An antibody Fv against a Clostridium heavy-metal-associated domain

An aspartate near the end of a helix is the most distinctive residue of this site on a heavy-metal-associated domain protein from Clostridium. One loop of the starting antibody cradles it in hydrogen bonds. All structures and binding effects described here come from computational prediction, not from experiment.

Target: MKTKITVNGMSCMHCVNHVKECLSEFENVKSVEVDLDSKTAIVESEDKLDQDKVKTALDDYGYEAVAFEEI

Starting design: VH: QVQLVESGGGVVQPGRSLRLSCAASGFTFSKYFMHWVRQAPGKGLEWVAVILRYGSKQYYTDSVKGRFTISRDNSKNTLYLQMNTLRAEDTAVYYCARHNLFREDKQILGMDVWGKGTTVTVSS VL: DIQMTQSPSSLSASVGDRVTITCRASQSEIGSLNWYQQKPGKAPKLLIYAASTLHSGVPSRFSGSGSGTDFTLTISSLQPEDFATYYCQQANLDSSTFGGGTKVEIK

The predicted pose of the binder on its target:
């Protein structure tokens, strides 16, 4: 399944890489694509993401997940 | 009053270990990335390591990877540096430093609060 | 691995002089470019971050400029308290590099 996450705080390619690294470390995640222009990450996972754990992991880097949309 | 105080420096032989501590006060410690920066006698500044807010990630300069471990205890407002397999080139004053954060831009903007440093001397 | 080349390594100037210190990065994709002042026996003090933003409490005679690989710290009118060593820094989340420093001596 795919989830679109809107992420505040991304301003450069280093931010994109850190968000990709962060989200890829979840065991149920197969792939992560990050788009700097739209401030979004598309996460392909085996099952539904734990939104609270995702928010906490991104907050550790100083990023804010503000929306989750299943697509 | 915002303050950082380092401790744990000393004189040790090569190959030994030391653990540095940095006590933080006057701000919400868990909101900030924390750094170690060192300065060898008569030399410039060298960045050593950084740790994220909750400690899930740490990054190191190449010369200390595998030997040094940065950690934090947010319940004690304390930053640590475990230094193993010390070498003569690790001789320096070690500073802890707070990462300056803005409300909307989370990129590294600089280190706005520094401790006074603790001295580590590695010699026979 | 980003190298920061700072010049000059030292300079002597008189009170009131305009002082310029340069910093060159080995590549153009760097993190925040910051400037620090360090007086003997003291910890560094942040002056400028993001190339040109003056940190709170820093006198307006300090300014920063530059982009890409070339950056400049300027002291418009050197004061006796500006005797210090100045460092540039490129800073990313996962890595950081300081320049070699510039010692400013008052004649």
């Amino acid at each position: 399944m795919k989830t679109k996450i809107t992420v505040n705080g991304m301003s450069c390619m280093h931010c994109v890489n850190h968000v990709k690294e962060c989200l890829s470390e979840f065991e149920n995640v197969k792939s992560v694509e990050v788009d700097l222009d739209s401030k979004t990450a598309i996460v392909e996972s085996e099952d539904k993401l734990d939104q609270d754990k995702v928010k906490t992991a991104l907050d550790d880097y100083g990023y804010e997940a503000v929306a989750f949309e299943e697509i | 009053q915002v303050q950082l105080v380092e401790s744990g420096g000393g004189v040790v032989q090569p190959g030994r270990s030391l653990r540095l501590s940095c006590a933080a006060s006057g701000f919400t410690f868990s909101k900030y990335f924390m750094h170690w920066v060192r300065q060898a006698p008569g030399k410039g500044l060298e960045w050593v390591a950084v740790i994220l807010r909750y400690g899930s990630k740490q990054y190191y300069t190449d010369s200390v990877k595998g030997r040094f471990t940065i950690s934090r205890d947010n319940s004690k407002n304390t930053l640590y540096l475990q230094m193993n397999t010390l070498r003569a080139e690790d001789t320096a004053v070690y500073y802890c430093a707070r990462h300056n954060l803005f409300r909307e831009d989370k990129q590294i903007l600089g280190m706005d609060v520094w401790g006074k440093g603790t001295t580590v001397t590695v010699s026979s | 691995d980003i190298q920061m080349t700072q010049s000059p390594s030292s300079l002597s100037a008189s009170v009131g002089d305009r002082v310029t210190i340069t910093c060159r990065a080995s590549q153009s994709e760097i993190g925040s470019l910051n400037w620090y002042q360090q007086k003997p026996g003291k910890a560094p003090k942040l002056l400028i971050y993001a190339a040109s933003t003056l940190h709170s409490g820093v006198p307006s005679r300090f300014s920063g400029s530059g982009s890409g690989t070339d950056f400049t710290l300027t002291i418009s009118s050197l004061q006796p308290e500006d005797f210090a060593t100045y460092y540039c820094q490129q800073a990313n989340l996962d890595s950081s590099t300081f320049g070699g420093g510039t010692k400013v001596e008052i004649k």

Binder residues carry H: for the heavy chain or L: for the light chain, and target residues have no prefix. Numbering is sequential along each chain.

The aspartate is D60, held by H:L52, H:R53, H:Y54 and H:S56 of CDR-H2. H:R53 forms a salt bridge with D59, as H:K57 does with E21 and E25. Around Y61 sit H:F33, H:L52, H:K57 and L:L93, while CDR-L3 also meets H14 and H18. Each mutant is made from, and compared with, the best design so far, called the incumbent.

Mutant 1. H:Q107Y is predicted to be neutral. The CDR-H3 glutamine only grazes S11 and C15, whereas tyrosine rests against C12 and C15. This added packing brings no evident advantage, and the starting design remains the incumbent.

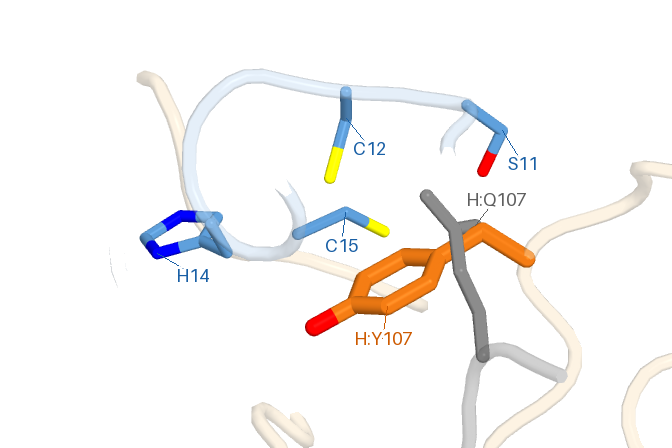
H:Q107Y beside S11, C12, H14 and C15, with the old side chain gray, the new one orange and target residues blue. These views use one predicted model apiece and draw its polar contacts as dashes; only those that persist from model to model count as bonds in the text.

Mutant 2. H:S56I is predicted to be beneficial. Isoleucine gives up the serine's side-chain hydrogen bond to D60, keeps the backbone one, and packs against T56 and D60. Nearby, H:R53 gains packing with D60, H:K57 a backbone hydrogen bond to it, and H:Y59 a hydrogen bond to Y61. Nonpolar contact with the helix may seat the whole loop better. The mutant becomes the incumbent.

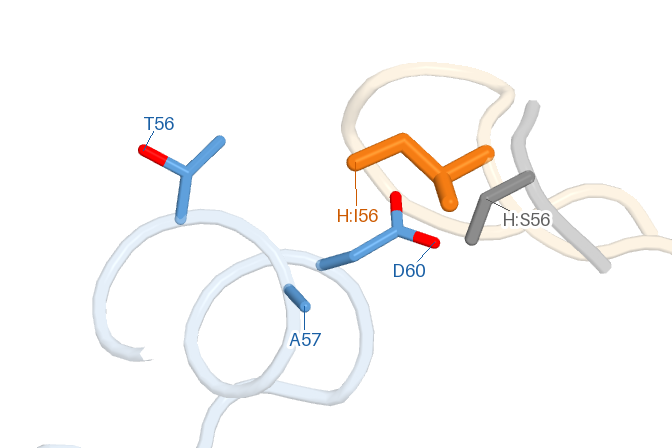
H:S56I with T56, A57 and D60.

Mutant 3. For H:I56K, the predicted effect is deleterious. Lysine still lies against D60, but the T56 contact goes, along with the backbone hydrogen bonds to D60 from this residue and H:K57. A flexible cation seems a poor substitute for branched bulk, even beside an acid. Isoleucine stays.

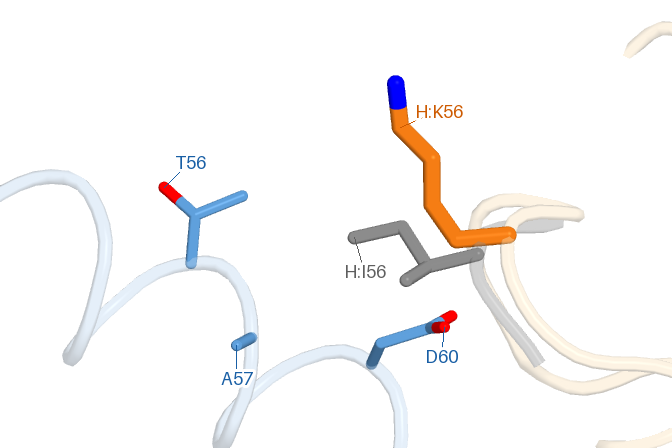
H:I56K beside T56, A57 and D60.

Mutant 4. Together, H:I56R and H:K57W are predicted to be strongly deleterious. They remove the isoleucine that covers T56 and the lysine that pairs with E21 and E25. No reliable bound arrangement emerges, so the new contacts are unknown and neither edit can be blamed alone. Both are discarded.

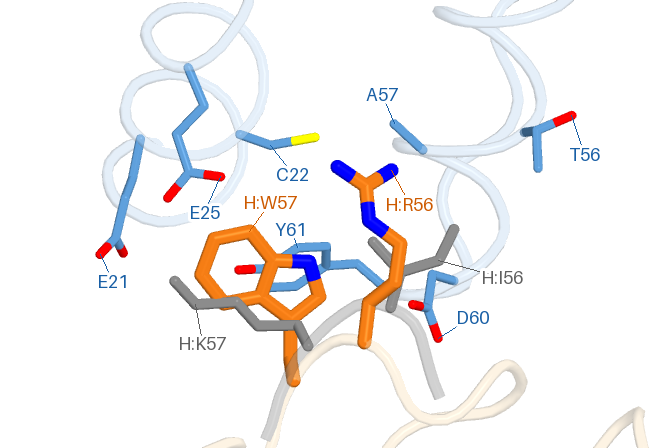
H:I56R and H:K57W with E21, C22, E25, T56, A57, D60 and Y61.

Mutant 5. The CDR-L3 edit L:L93N is deleterious in the prediction. Leucine touches the rings of H18 and Y61. Asparagine keeps H18 but trades Y61 for a hydrogen bond to Y63, while H:K57 loses its salt bridge to E21. A polar amide probably suits these aromatic surroundings less well, and leucine is retained.

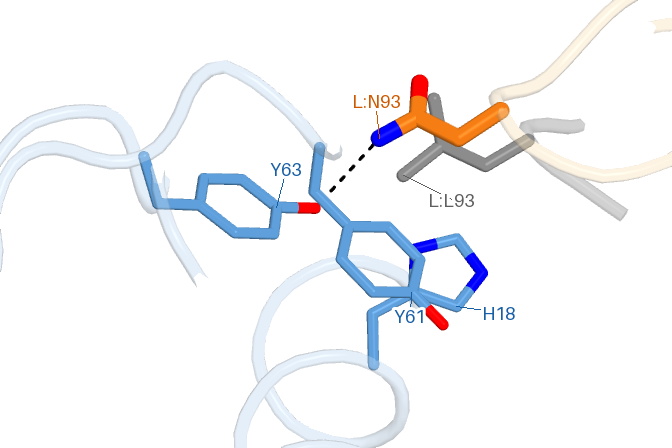
L:L93N among H18, Y61 and Y63.

Mutant 6. Pairing H:L52I with L:N92D is predicted to be severely deleterious. In the incumbent, the leucine lies against D60 and Y61, and the asparagine against H14. The mutant cannot be placed on the target with confidence. Altered branching, added negative charge or both could be responsible, and neither edit is kept.

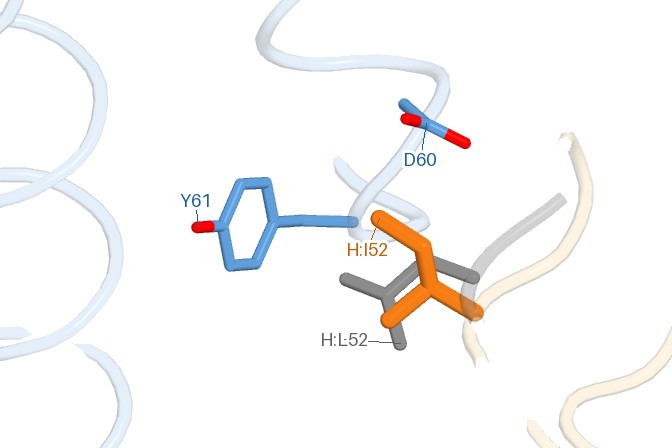
H:L52I next to D60 and Y61.

Mutant 7. H:I56V has a deleterious predicted effect. Valine, one carbon smaller, loses T56 and only brushes D60, and the backbone hydrogen bonds to D60 from this position and H:K57 disappear. Branching alone is apparently insufficient without the reach of isoleucine, which remains in place.

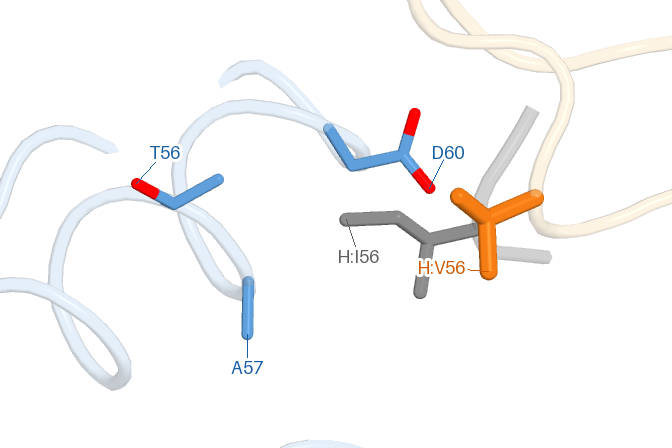
H:I56V with T56, A57 and D60.

Mutant 8. H:F102H is predicted to be beneficial. Neither ring makes a lasting contact with the target from this CDR-H3 position, and H:R53 loses a hydrogen bond to the backbone of D59. The contacts do not explain the gain. The edit joins H:S56I in the incumbent.

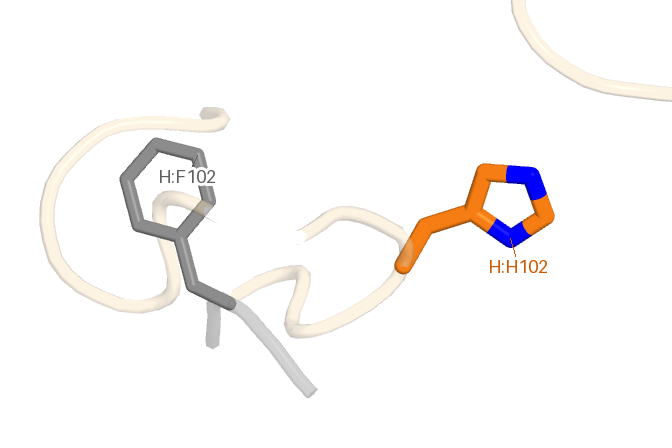
H:F102H, with the old binder laid onto the new pose and no target residue near enough to draw.

Mutant 9. The combination of H:K57H and L:N92W is predicted to be beneficial. Histidine gives up the lysine's salt bridges to E21 and E25 for hydrogen bonds to E25 and D60 and packing against C22, while preserving the Y61 contact and the backbone bond to D60. Tryptophan lies against H14, where asparagine made a hydrogen bond. L:D94 also gains hydrogen bonds to H14 and H18, and H:R53 loses contact with G62. Rings offering both surface and polarity may fit well here, though the credit cannot be divided. Both edits are carried forward.

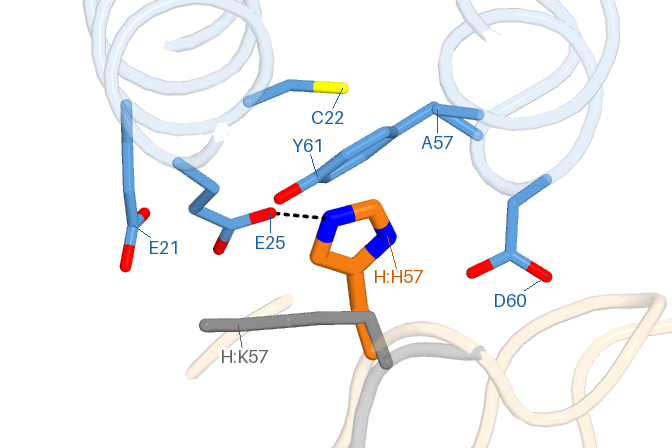
H:K57H among E21, C22, E25, A57, D60 and Y61.

Mutant 10. A strongly deleterious effect is predicted for H:Y59L. The CDR-H2 tyrosine hydrogen-bonds to Y61, whereas leucine has no hydroxyl and finds no stable partner. L:L93 also parts from Y61, although H:R53 regains G62. The tyrosine probably helps secure Y61 between the antibody chains, and it stays.

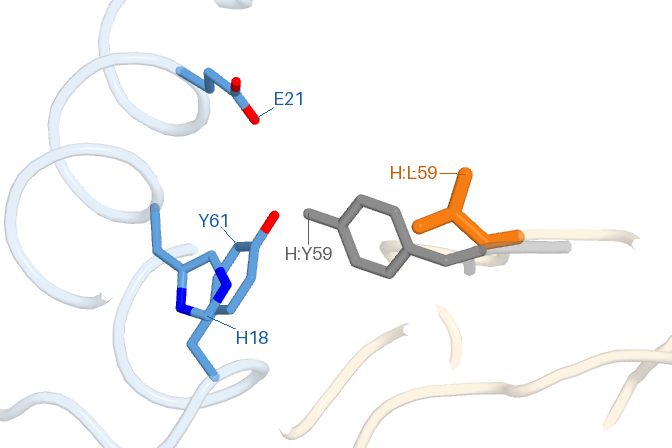
H:Y59L with H18, E21 and Y61.

Mutant 11. H:K106S is expected to be neutral. This CDR-H3 lysine now only skims G62, and serine makes no persistent contact. There seems to be little to lose by shortening the side chain, and the incumbent is unchanged.

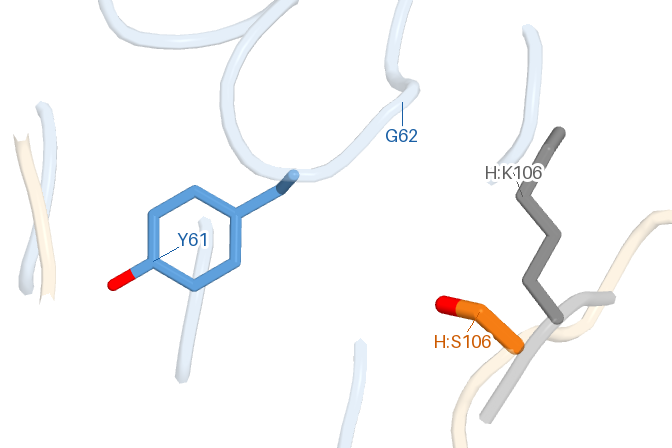
H:K106S near Y61 and G62.

Mutant 12. With H:Y59P, the prediction is strongly deleterious. The hydrogen bond to Y61 vanishes, as do those from H:H57 to E25 and from L:D94 to H18. Proline may strain the backbone, but the similar result with leucine points to loss of the tyrosine as the shared cause. The edit is dropped.

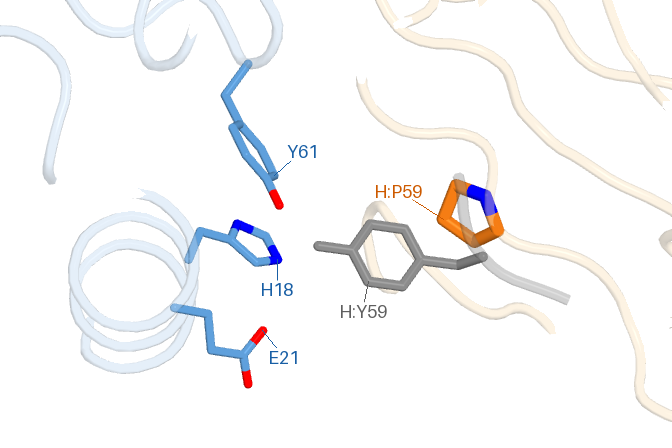
H:Y59P beside H18, E21 and Y61.

Mutant 13. H:Q107D and L:L93I are jointly predicted to be neutral. Neither glutamine nor aspartate engages the target steadily, and isoleucine keeps H18 while losing Y61. Since L:L93N also lost Y61 and fared worse, nonpolar character may matter more than that contact, although the two backgrounds differ. The incumbent stands.

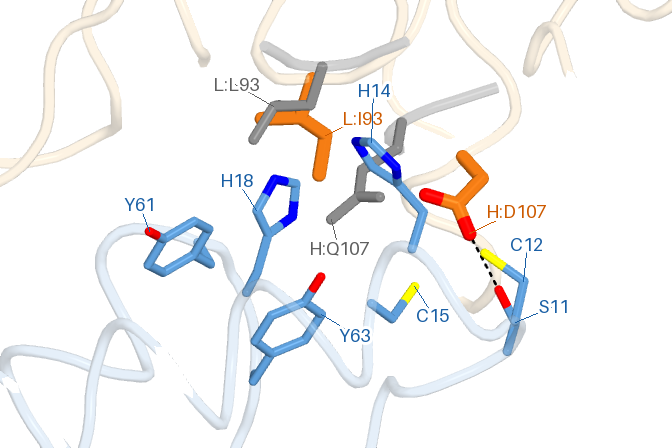
L:L93I and H:Q107D with S11, C12, H14, C15, H18, Y61 and Y63.

Mutant 14. H:H57E is predicted to be highly deleterious. Glutamate retains the Y61 contact and the backbone bond to D60, but forfeits the histidine's packing against C22 and its side-chain hydrogen bonds. It also brings a negative charge close to E25, making repulsion a likely contributor. Histidine is kept.

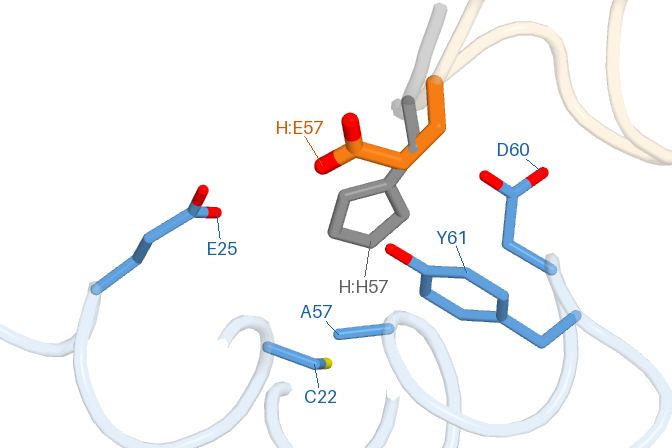
H:H57E among C22, E25, A57, D60 and Y61.

Mutant 15. For H:Y54K with H:H57L, the computed effect is severely deleterious. The tyrosine normally hydrogen-bonds to D59 and covers D59 and D60, while the histidine links E25 and D60. Without these rings, no dependable model of the complex is obtained. Their separate shares in the loss are unknown, and both edits are rejected.

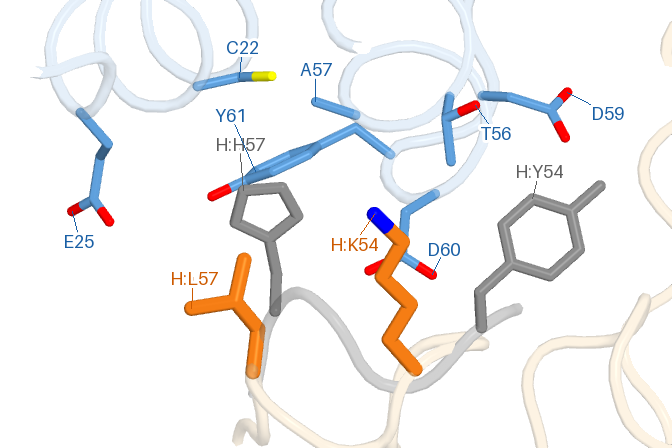
H:Y54K and H:H57L with C22, E25, T56, A57, D59, D60 and Y61.

Mutant 16. H:L52R is predicted to be strongly deleterious. Leucine nestles against D60 and Y61, whereas the arginine mutant has no trustworthy bound position. A long, charged side chain probably cannot fit this spot despite the neighboring acid. Leucine remains.

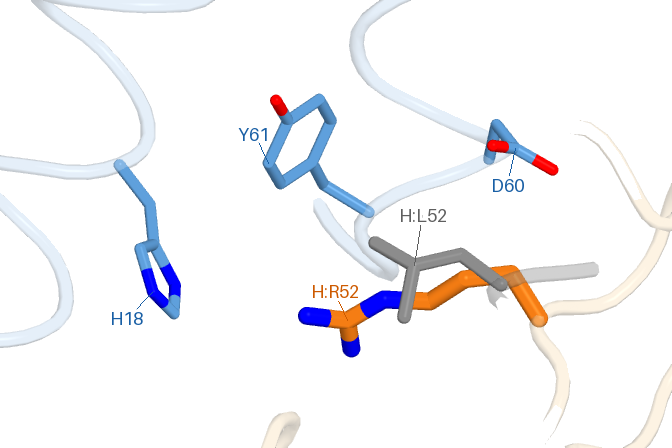
H:L52R beside H18, D60 and Y61.

Mutant 17. A neutral result is predicted for H:Q107D with H:M111F. Neither CDR-H3 position holds a consistent contact with the target before or after, which plausibly accounts for the indifference. The pair is not adopted.

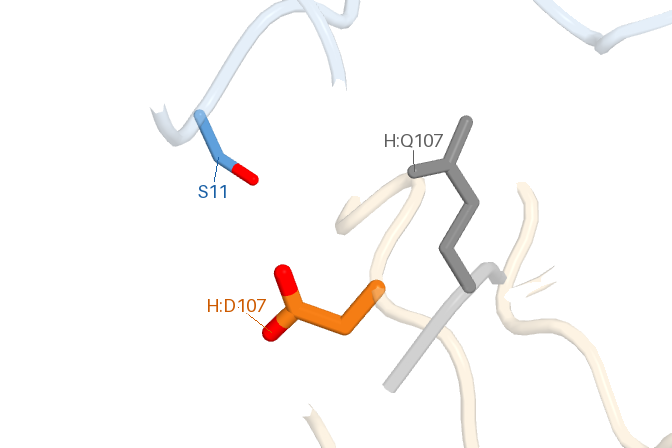
H:Q107D near S11, with the old binder laid onto the new pose.

Mutant 18. Combining H:K106S with H:Q107D is predicted to be neutral. Serine grazes Y61 where lysine grazed G62, and aspartate comes into faint contact with C12, H14 and C15. Such glancing encounters appear to count for little, and the incumbent holds.

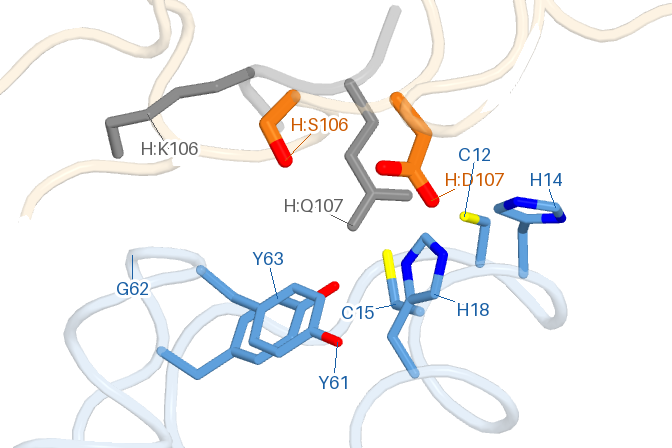
H:K106S and H:Q107D with C12, H14, C15, H18, Y61, G62 and Y63.

The best design overall is mutant 9, which carries H:S56I, H:K57H, H:F102H and L:N92W. It is predicted to be far better than the start, and its interface is modelled with confidence.

Final design: VH: QVQLVESGGGVVQPGRSLRLSCAASGFTFSKYFMHWVRQAPGKGLEWVAVILRYGIHQYYTDSVKGRFTISRDNSKNTLYLQMNTLRAEDTAVYYCARHNLHREDKQILGMDVWGKGTTVTVSS VL: DIQMTQSPSSLSASVGDRVTITCRASQSEIGSLNWYQQKPGKAPKLLIYAASTLHSGVPSRFSGSGSGTDFTLTISSLQPEDFATYYCQQAWLDSSTFGGGTKVEIK

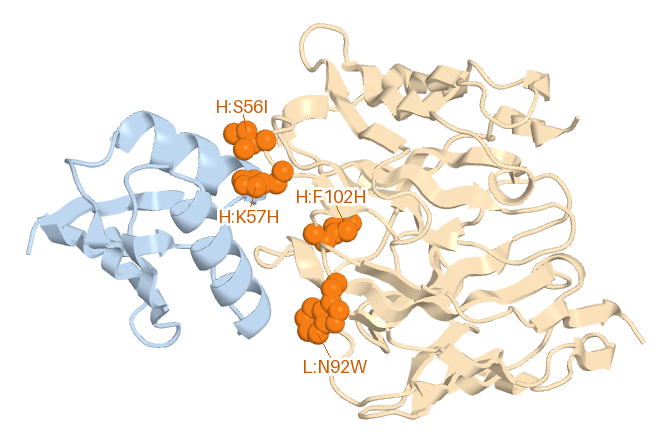
The final complex, with the target pale blue, the binder pale orange and side chains that differ from the start as orange spheres.

The predictions favor a binder whose CDR-H2 grips D59, D60 and Y61, with its backbone hydrogen-bonded to D60. Single edits support leucine at H:52 for packing, isoleucine at H:56 to reach T56, and tyrosine at H:59 to bond with Y61. H:F33, H:R53 and H:Y54 supply further packing and polar contacts, though none is varied alone. Histidine at H:57, bridging E25 and D60, is favored jointly with tryptophan at L:92, against H14. Beside H18, an aliphatic residue suits L:93, and L:D94 provides hydrogen bonds.

The predictions disfavor an acid at H:57, arginine at H:52, lysine or smaller side chains at H:56, asparagine at L:93, and loss of the tyrosine at H:59. In CDR-H3, histidine at H:102 is preferred for no visible reason, while the edits at H:106, H:107 and H:111 make little difference. Although the site is acidic, it appears to reward close fit and well-placed hydrogen bonds more than added positive charge.